Target, the FAD assembly factor SdhE: MSEISRLRWRCRRGMKELDMAMLTYLDNAYEAAADEEKEAFKSLLDYQEPELYGLIAGTIVAGDEPINKVIQYIRANLKPIP

Starting antibody Fv, with heavy (HC) and light (LC) chains each numbered sequentially: VH: EVQLVESGGGLIQPGGSLRLSCAASGLTLDDYTMSWVRQAPGKGLEWVSVIDTNGDIYYADSVKGRFTISRDNSKNTLYLQMNSLRAEDTAVYYCARDSFGDHSWGQGTLVTVSS VL: DIQMTQSPSSLSASVGDRVTITCQASQDVPAYYNWYQQKPGKAPKLLIYDYDFLQTGVPSRFSGSGSGTDFTFTISSLQPEDIATYYCQQFGERSSTFGQGTRLEIK

Computed backbone of the complex, before any changes:
Amino acid sequence: MSEISRLRWRCRRGMKELDMAMLTYLDNAYEAAADEEKEAFKSLLDYQEPELYGLIAGTIVAGDEPINKVIQYIRANLKPIP
Amino acid sequence: EVQLVESGGGLIQPGGSLRLSCAASGLTLDDYTMSWVRQAPGKGLEWVSVIDTNGDIYYADSVKGRFTISRDNSKNTLYLQMNSLRAEDTAVYYCARDSFGDHSWGQGTLVTVSS
Amino acid sequence: DIQMTQSPSSLSASVGDRVTITCQASQDVPAYYNWYQQKPGKAPKLLIYDYDFLQTGVPSRFSGSGSGTDFTFTISSLQPEDIATYYCQQFGERSSTFGQGTRLEIK
Repeated sequence: MSEISRLRWRCRRGMKELDMAMLTYLDNAYEAAADEEKEAFKSLLDYQEPELYGLIAGTIVAGDEPINKVIQYIRANLKPIP
Repeated sequence: EVQLVESGGGLIQPGGSLRLSCAASGLTLDDYTMSWVRQAPGKGLEWVSVIDTNGDIYYADSVKGRFTISRDNSKNTLYLQMNSLRAEDTAVYYCARDSFGDHSWGQGTLVTVSS
Repeated sequence: DIQMTQSPSSLSASVGDRVTITCQASQDVPAYYNWYQQKPGKAPKLLIYDYDFLQTGVPSRFSGSGSGTDFTFTISSLQPEDIATYYCQQFGERSSTFGQGTRLEIK
């Protein structure tokens, strides 16, 4: 099983908004990302729903720059997500 | 506060039908993966069915063709239509929100299938 | 279908003991690997999500570990209120399977 296939399943968190947010990054940004940003994305998949939702909604700000890059990408692309 | 309240259980003869309801408050069902899980008296947990955030539906082999999961978003209610009931379907039926970090279970509704 | 082998089926331990319960799934599919506690007459309560993520409000004496199809649940110091039946679960995209349960008793 490929790393991408495992990550894609981990993006299916059981909440529609978060599922689409995390899949947006995985499908469009992950492959080209720098290694430190890839690790930040993987760490975000381990976050509990209230914290992850707060980061994506912008009510929580991460102190880690690679995490902020991932979140900024996701936030910039949420509104056009069908 | 999130609440899931099951209803519609009762005593039914083999071959009969029942529809279980799970009324949700404090959440919008359409936004979450939702499951039915059952537990026969004195036995372990058995997954029955799921409807995921894409609207895709899956069933346990033991209930395929007899049970149908659905939801009515206007009533924020999840359903389990149970047809051709058998004695082995006797159980407490729970509905559950199955999301990472946000799990909720109802208290269950008892279905007893006996002649 | 996927089988979950949960061991042991029952366990008796003293207050303060370390308790370990193990599970093995028959197939390695994309899934989350969870642990539930169920007290008599109550709905199950999720304790551990996906191997080792402790749920909010769950005491730190509960922990989980594992990888692939083998995963373990541990109570570091058993308390009287931990008397319950514990279930493991493989929660996959298309199906879910619970272990048969472990009844935990004090003594």

All structures and outcomes here are computed rather than measured, and real binding may differ.

Problem: How would HC Ser99Pro change the interaction with the target?

Solution: It is predicted to weaken it. HC Ser99, in CDR-H3, rests against target Gly14, whereas the variant cannot be placed reliably. Proline may distort the loop by restricting its backbone. The starting design remains the baseline.

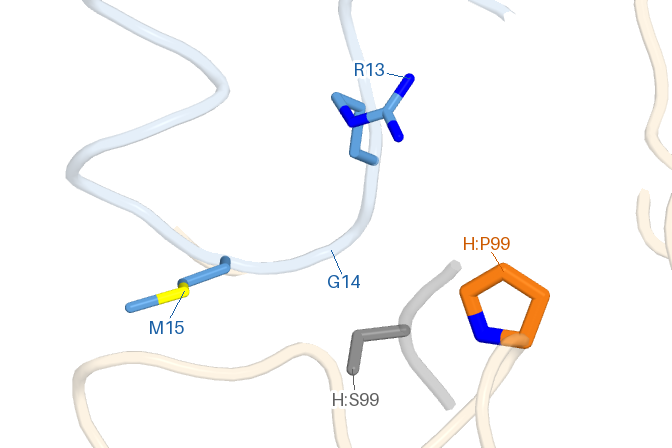
HC Ser99Pro overlaid on the earlier pose near target Arg13, Gly14 and Met15, with the old side chain gray, the new one orange and target residues blue. Here and below, any dashes link polar atoms that lie close in one sampled model; a bond that most other predictions lack is treated as absent in the text.

Problem: If we swap in LC Pro30Asp, does the binder hold on any differently?

Solution: Not really; the predicted hold is about the same. In CDR-L1, proline touches target Met1 and Trp9, while aspartate touches Arg6 and Trp9 without forming a salt bridge. A backbone hydrogen bond from LC Leu54 to target Gln48 disappears. Proline stays.

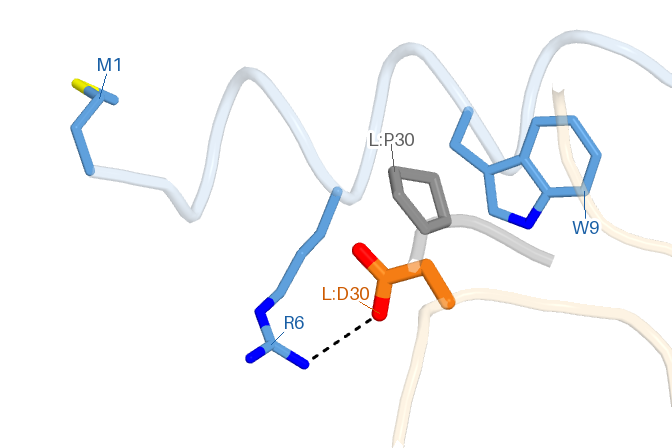
LC Pro30Asp beside target Met1, Arg6 and Trp9.

Problem: Is LC Asp50Trp an upgrade?

Solution: No, a predicted downgrade. The CDR-L2 aspartate forms a salt bridge with target Arg10, which bulky, neutral tryptophan cannot replace. That may explain the loss, though the variant's placement is uncertain. Aspartate stays.

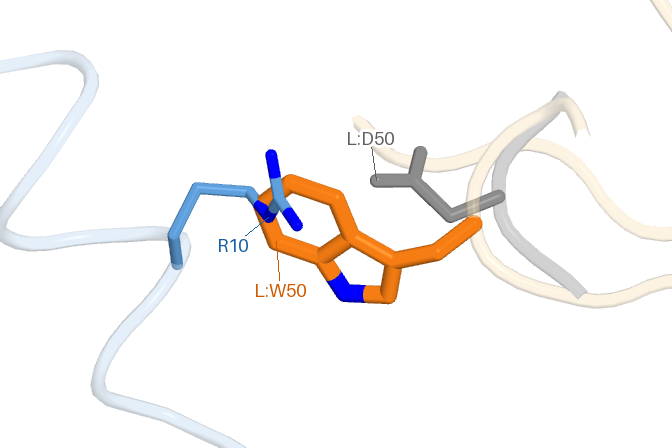
LC Asp50Trp overlaid on the earlier pose near target Arg10.

Problem: True or false: the variant combining HC Thr53Val and LC Asp50Phe would outperform the baseline.

Solution: False, it is expected to underperform. HC Thr53 lies against target Gly14, Met15 and Lys16 and hydrogen-bonds to Asp19. Valine lacks the hydroxyl for that bond, and phenylalanine lacks the charge to pair with target Arg10. With paired edits and no dependable structure, the blame cannot be divided. Neither is kept.

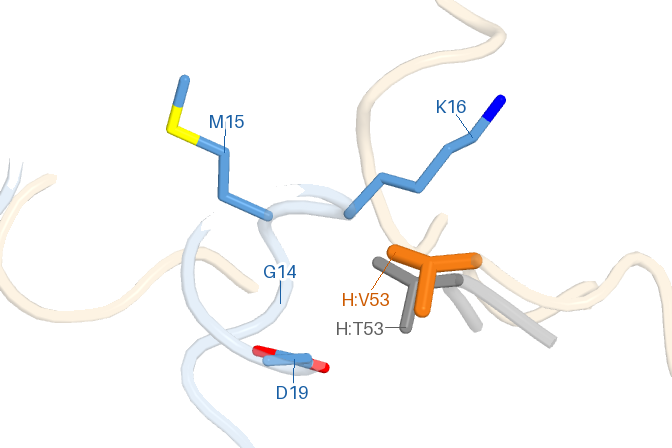
HC Thr53Val beside target Gly14, Met15, Lys16 and Asp19.

Problem: Does LC Phe53His show enhanced affinity over the baseline?

Solution: No, predicted affinity is comparable. Either ring leans on target Asp46. Target Gln48 trades its hydrogen bond with LC Leu54 for one with LC Tyr49, and LC Asp50 comes near the similarly charged target Asp46. Phenylalanine stays.

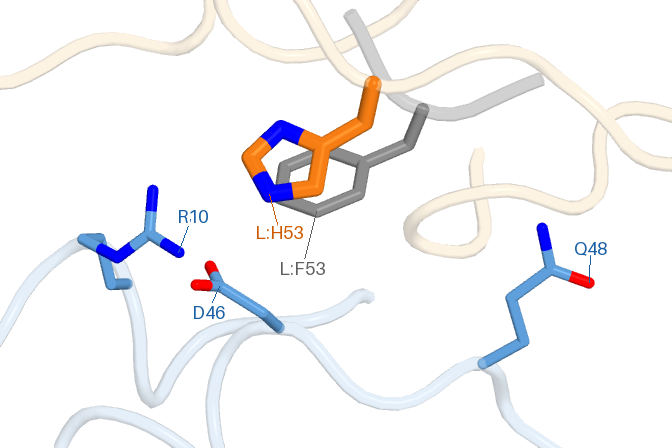
LC Phe53His beside target Arg10, Asp46 and Gln48.

Problem: How would HC Asp98Asn together with HC Phe100Arg change the interaction?

Solution: They are predicted to strengthen it. HC Phe100 contacts target Arg13 and Asp46. Arginine keeps the backbone hydrogen bond to target Arg13 and adds a salt bridge to Glu49 and a hydrogen bond to the Tyr47 backbone, despite positive Arg10 and Arg13 nearby. HC residue 98 only grazes the target either way. Elsewhere, HC Ser99 bonds to the target Gly14 backbone and LC Asp28 pairs with target Arg6, while LC Leu54 loses its bond. The credit belongs to the pair, and both edits enter the baseline.

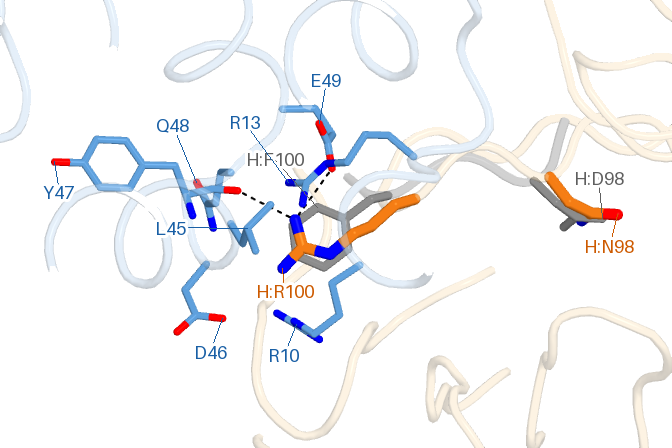
HC Phe100Arg and HC Asp98Asn with target Arg10, Arg13, Asp46, Tyr47 and Glu49.

Problem: If we swap in LC Pro30Val, does the binder hold on any differently?

Solution: Yes, it is predicted to lose hold. Contact shifts from target Met1 and Trp9 to Arg6 and Trp9, and HC Ser99 loses its hydrogen bond to target Gly14. Aspartate makes the same shift at no cost, so the local contacts do not explain the drop. Proline stays.

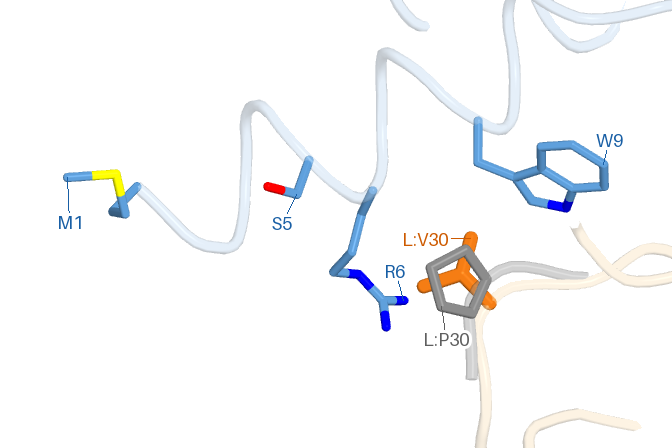
LC Pro30Val beside target Met1, Ser5, Arg6 and Trp9.

Problem: Is LC Phe53Tyr an upgrade?

Solution: No, more of a sidegrade in the prediction. Where phenylalanine leans on target Asp46, tyrosine hydrogen-bonds to that residue's backbone and touches Gln48. Meanwhile, the HC Ser99 bond to target Gly14 becomes a simple contact. The baseline is unchanged.

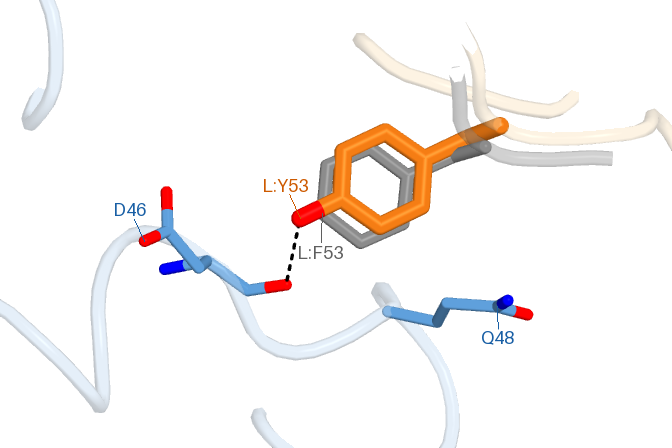
LC Phe53Tyr beside target Asp46 and Gln48.

Problem: True or false: LC Tyr32Phe would outperform the baseline.

Solution: False, it is expected to underperform. Both rings lie against target Trp9, but only tyrosine hydrogen-bonds to the backbone of Arg10 and Arg12. Losing the hydroxyl seems to outweigh gains elsewhere, including a salt bridge from LC Glu93 to target Arg12. The edit is dropped.

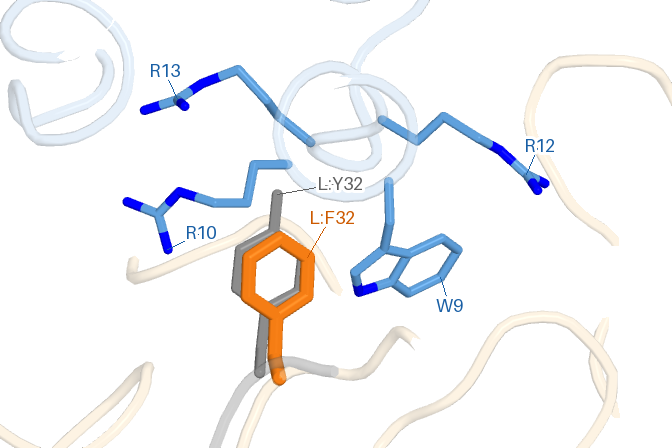
LC Tyr32Phe beside target Trp9, Arg10, Arg12 and Arg13.

Problem: Does LC Tyr32Arg show enhanced affinity over the baseline?

Solution: Yes, predicted affinity is enhanced. Arginine retains the contact with target Trp9 and the bond to the Arg12 backbone, though not the one to Arg10. Its long, hydrogen-donating side chain plausibly suits these backbone carbonyls. HC Arg100 also no longer sits close to target Arg10, which may ease repulsion, although LC Asp28 loses its salt bridge. The edit joins the baseline.

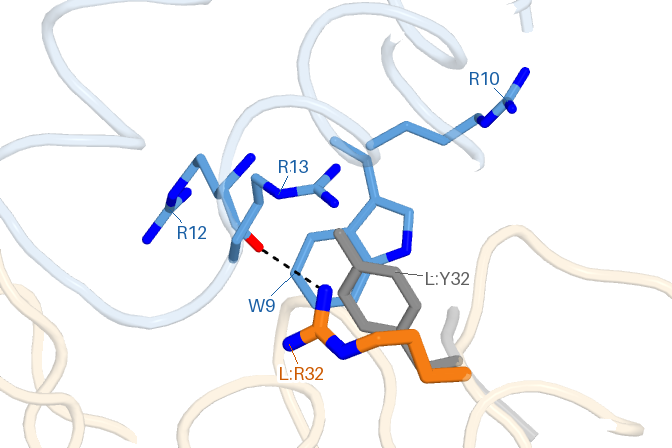
LC Tyr32Arg beside target Trp9, Arg10, Arg12 and Arg13.

Problem: How would LC Arg32Gly together with LC Phe53Leu change the interaction?

Solution: They are predicted to weaken it greatly. Glycine gives up the bond to the target Arg12 backbone and hardly reaches Trp9, while leucine loses phenylalanine's contact with target Gln48. HC Arg100 also shifts its hydrogen bond from target Tyr47 to Leu45. Either edit could contribute, and neither is kept.

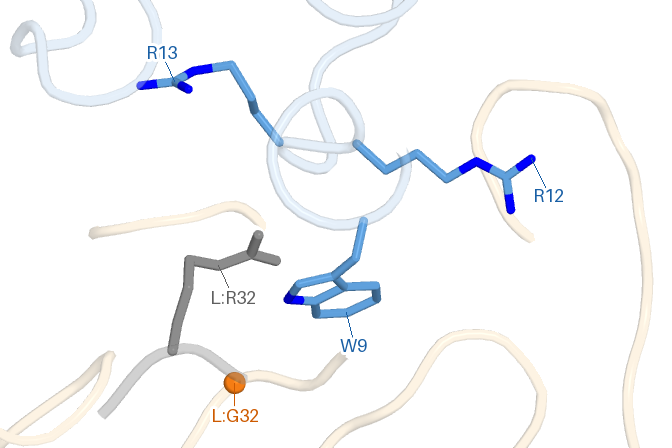
LC Arg32Gly beside target Trp9, Arg12 and Arg13.

Problem: If we swap in HC Arg100Glu, does the binder hold on any differently?

Solution: Yes, its predicted hold is far weaker. The backbone bond with target Arg13 survives, but the Glu49 salt bridge and the Tyr47 hydrogen bond vanish. A negative side chain now rests against target Glu49, suggesting that matching this acid matters more than matching nearby Arg13. Arginine stays.

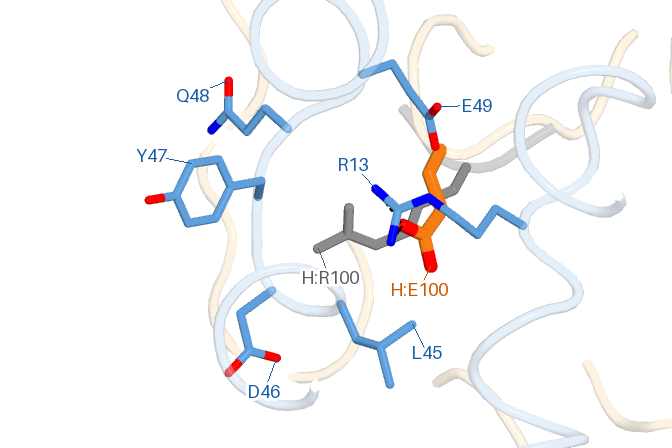
HC Arg100Glu beside target Arg13, Tyr47 and Glu49.

Problem: Is HC Ser99Phe an upgrade?

Solution: Yes, a predicted upgrade. Serine touches only target Gly14, whereas phenylalanine reaches Met15, Leu18 and Glu49. The ring probably covers nonpolar surface that serine leaves exposed. LC Asp28 also gains a salt bridge and a backbone hydrogen bond with target Arg6. The edit is carried forward.

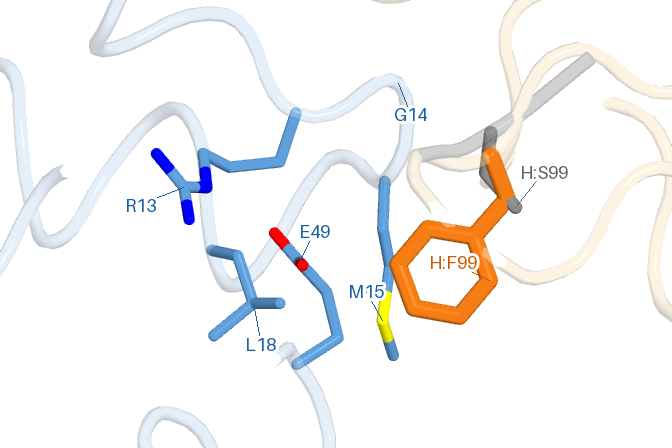
HC Ser99Phe beside target Gly14, Met15, Leu18 and Glu49.

Problem: True or false: the variant combining LC Phe53Glu and LC Glu93Thr would outperform the baseline.

Solution: False, it is expected to underperform. LC residue 53 exchanges contact with target Asp46 for a hydrogen bond to Gln48, while LC residue 93 touches target Trp9 either way. HC Thr53 loses a bond to target Arg12. An added acid near target Asp46 may be unfavorable, but neither edit is tested alone. Both are dropped.

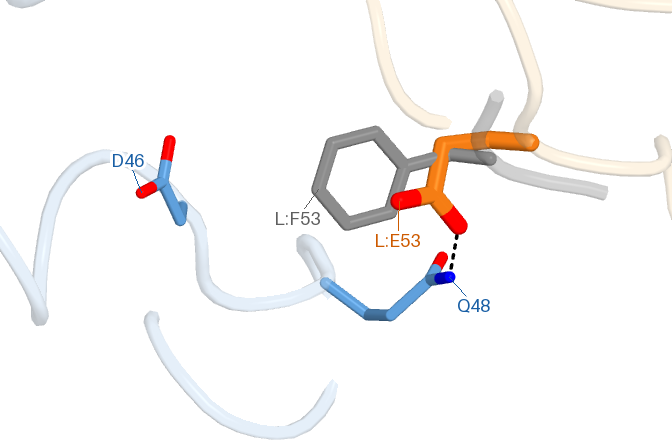
LC Phe53Glu beside target Asp46 and Gln48.

Problem: Does HC Asn54Ser show enhanced affinity over the baseline?

Solution: No, computed affinity is comparable. The CDR-H2 asparagine only brushes target Arg12. Serine hydrogen-bonds to it, but HC Thr53 loses its own bond to that arginine, so the changes may cancel. Asparagine stays.

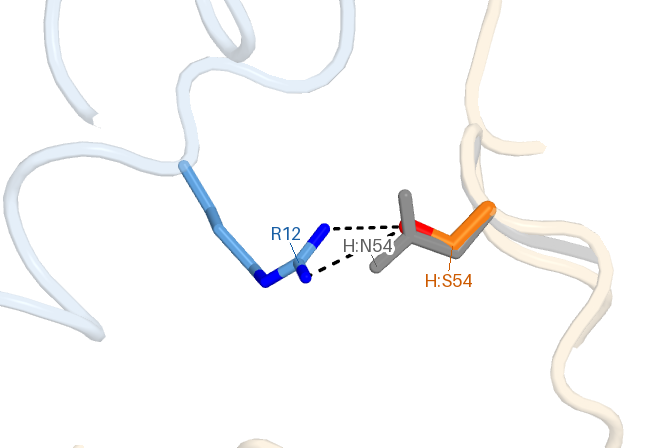
HC Asn54Ser beside target Arg12.

Problem: How would LC Arg32Ile change the interaction?

Solution: It is predicted to weaken it. In the current baseline, arginine hydrogen-bonds to the backbone of target Arg10 and Arg12. Isoleucine lies against target Trp9 but, like phenylalanine, has no side-chain donor, which probably explains the decline. LC Tyr49 picks up a bond to target Arg12, while HC Thr53, LC Asp28 and LC Phe91 lose contacts. Arginine stays.

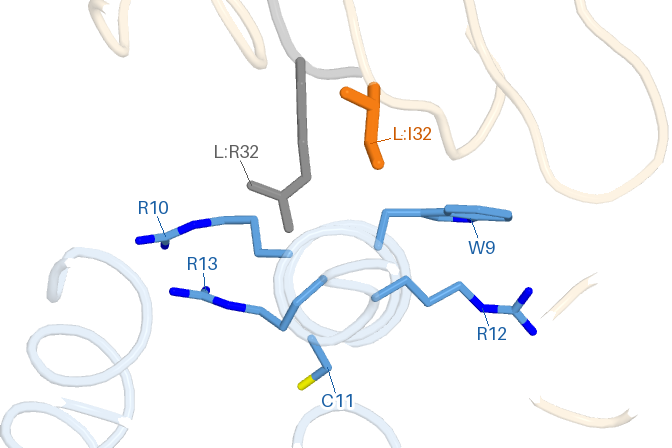
LC Arg32Ile beside target Trp9, Arg10, Arg12 and Arg13.

The best design overall carries HC Asp98Asn, HC Ser99Phe, HC Phe100Arg and LC Tyr32Arg. It is predicted to bind far better than the start, with a confidently modelled interface.

Final sequence: VH: EVQLVESGGGLIQPGGSLRLSCAASGLTLDDYTMSWVRQAPGKGLEWVSVIDTNGDIYYADSVKGRFTISRDNSKNTLYLQMNSLRAEDTAVYYCARNFRGDHSWGQGTLVTVSS VL: DIQMTQSPSSLSASVGDRVTITCQASQDVPARYNWYQQKPGKAPKLLIYDYDFLQTGVPSRFSGSGSGTDFTFTISSLQPEDIATYYCQQFGERSSTFGQGTRLEIK

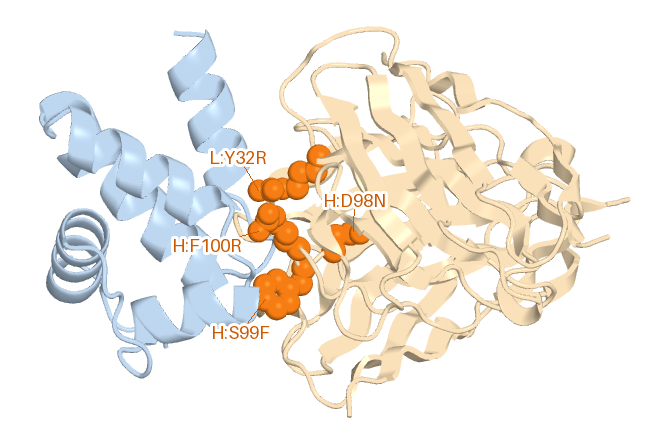
The final complex, with the target pale blue, the binder pale orange and side chains that differ from the start as orange spheres.

The predictions favor a binder that hydrogen-bonds to the target backbone between Arg10 and Lys16. At LC position 32, that means a long donor, with arginine ahead of tyrosine. In CDR-H3, they favor phenylalanine at HC 99 against target Met15 and Leu18, and arginine at HC 100, modelled alongside HC Asn98, reaching target Tyr47 and Glu49. Around these, HC residues 30 to 33 and HC Thr53 hold target Gly14 through Lys16, while HC Asp30, HC Asp52 and LC Asp28 pair with target Lys16, Arg12 and Arg6, respectively. LC position 53 accepts phenylalanine, histidine or tyrosine about equally.

The predictions disfavor nonpolar side chains at LC 32, proline at HC 99, valine at LC 30, a bulky ring replacing LC Asp50 and, especially, glutamate at HC 100. Although the site is rich in arginine, they favor matching each side chain to its immediate partners over simply adding negative charge.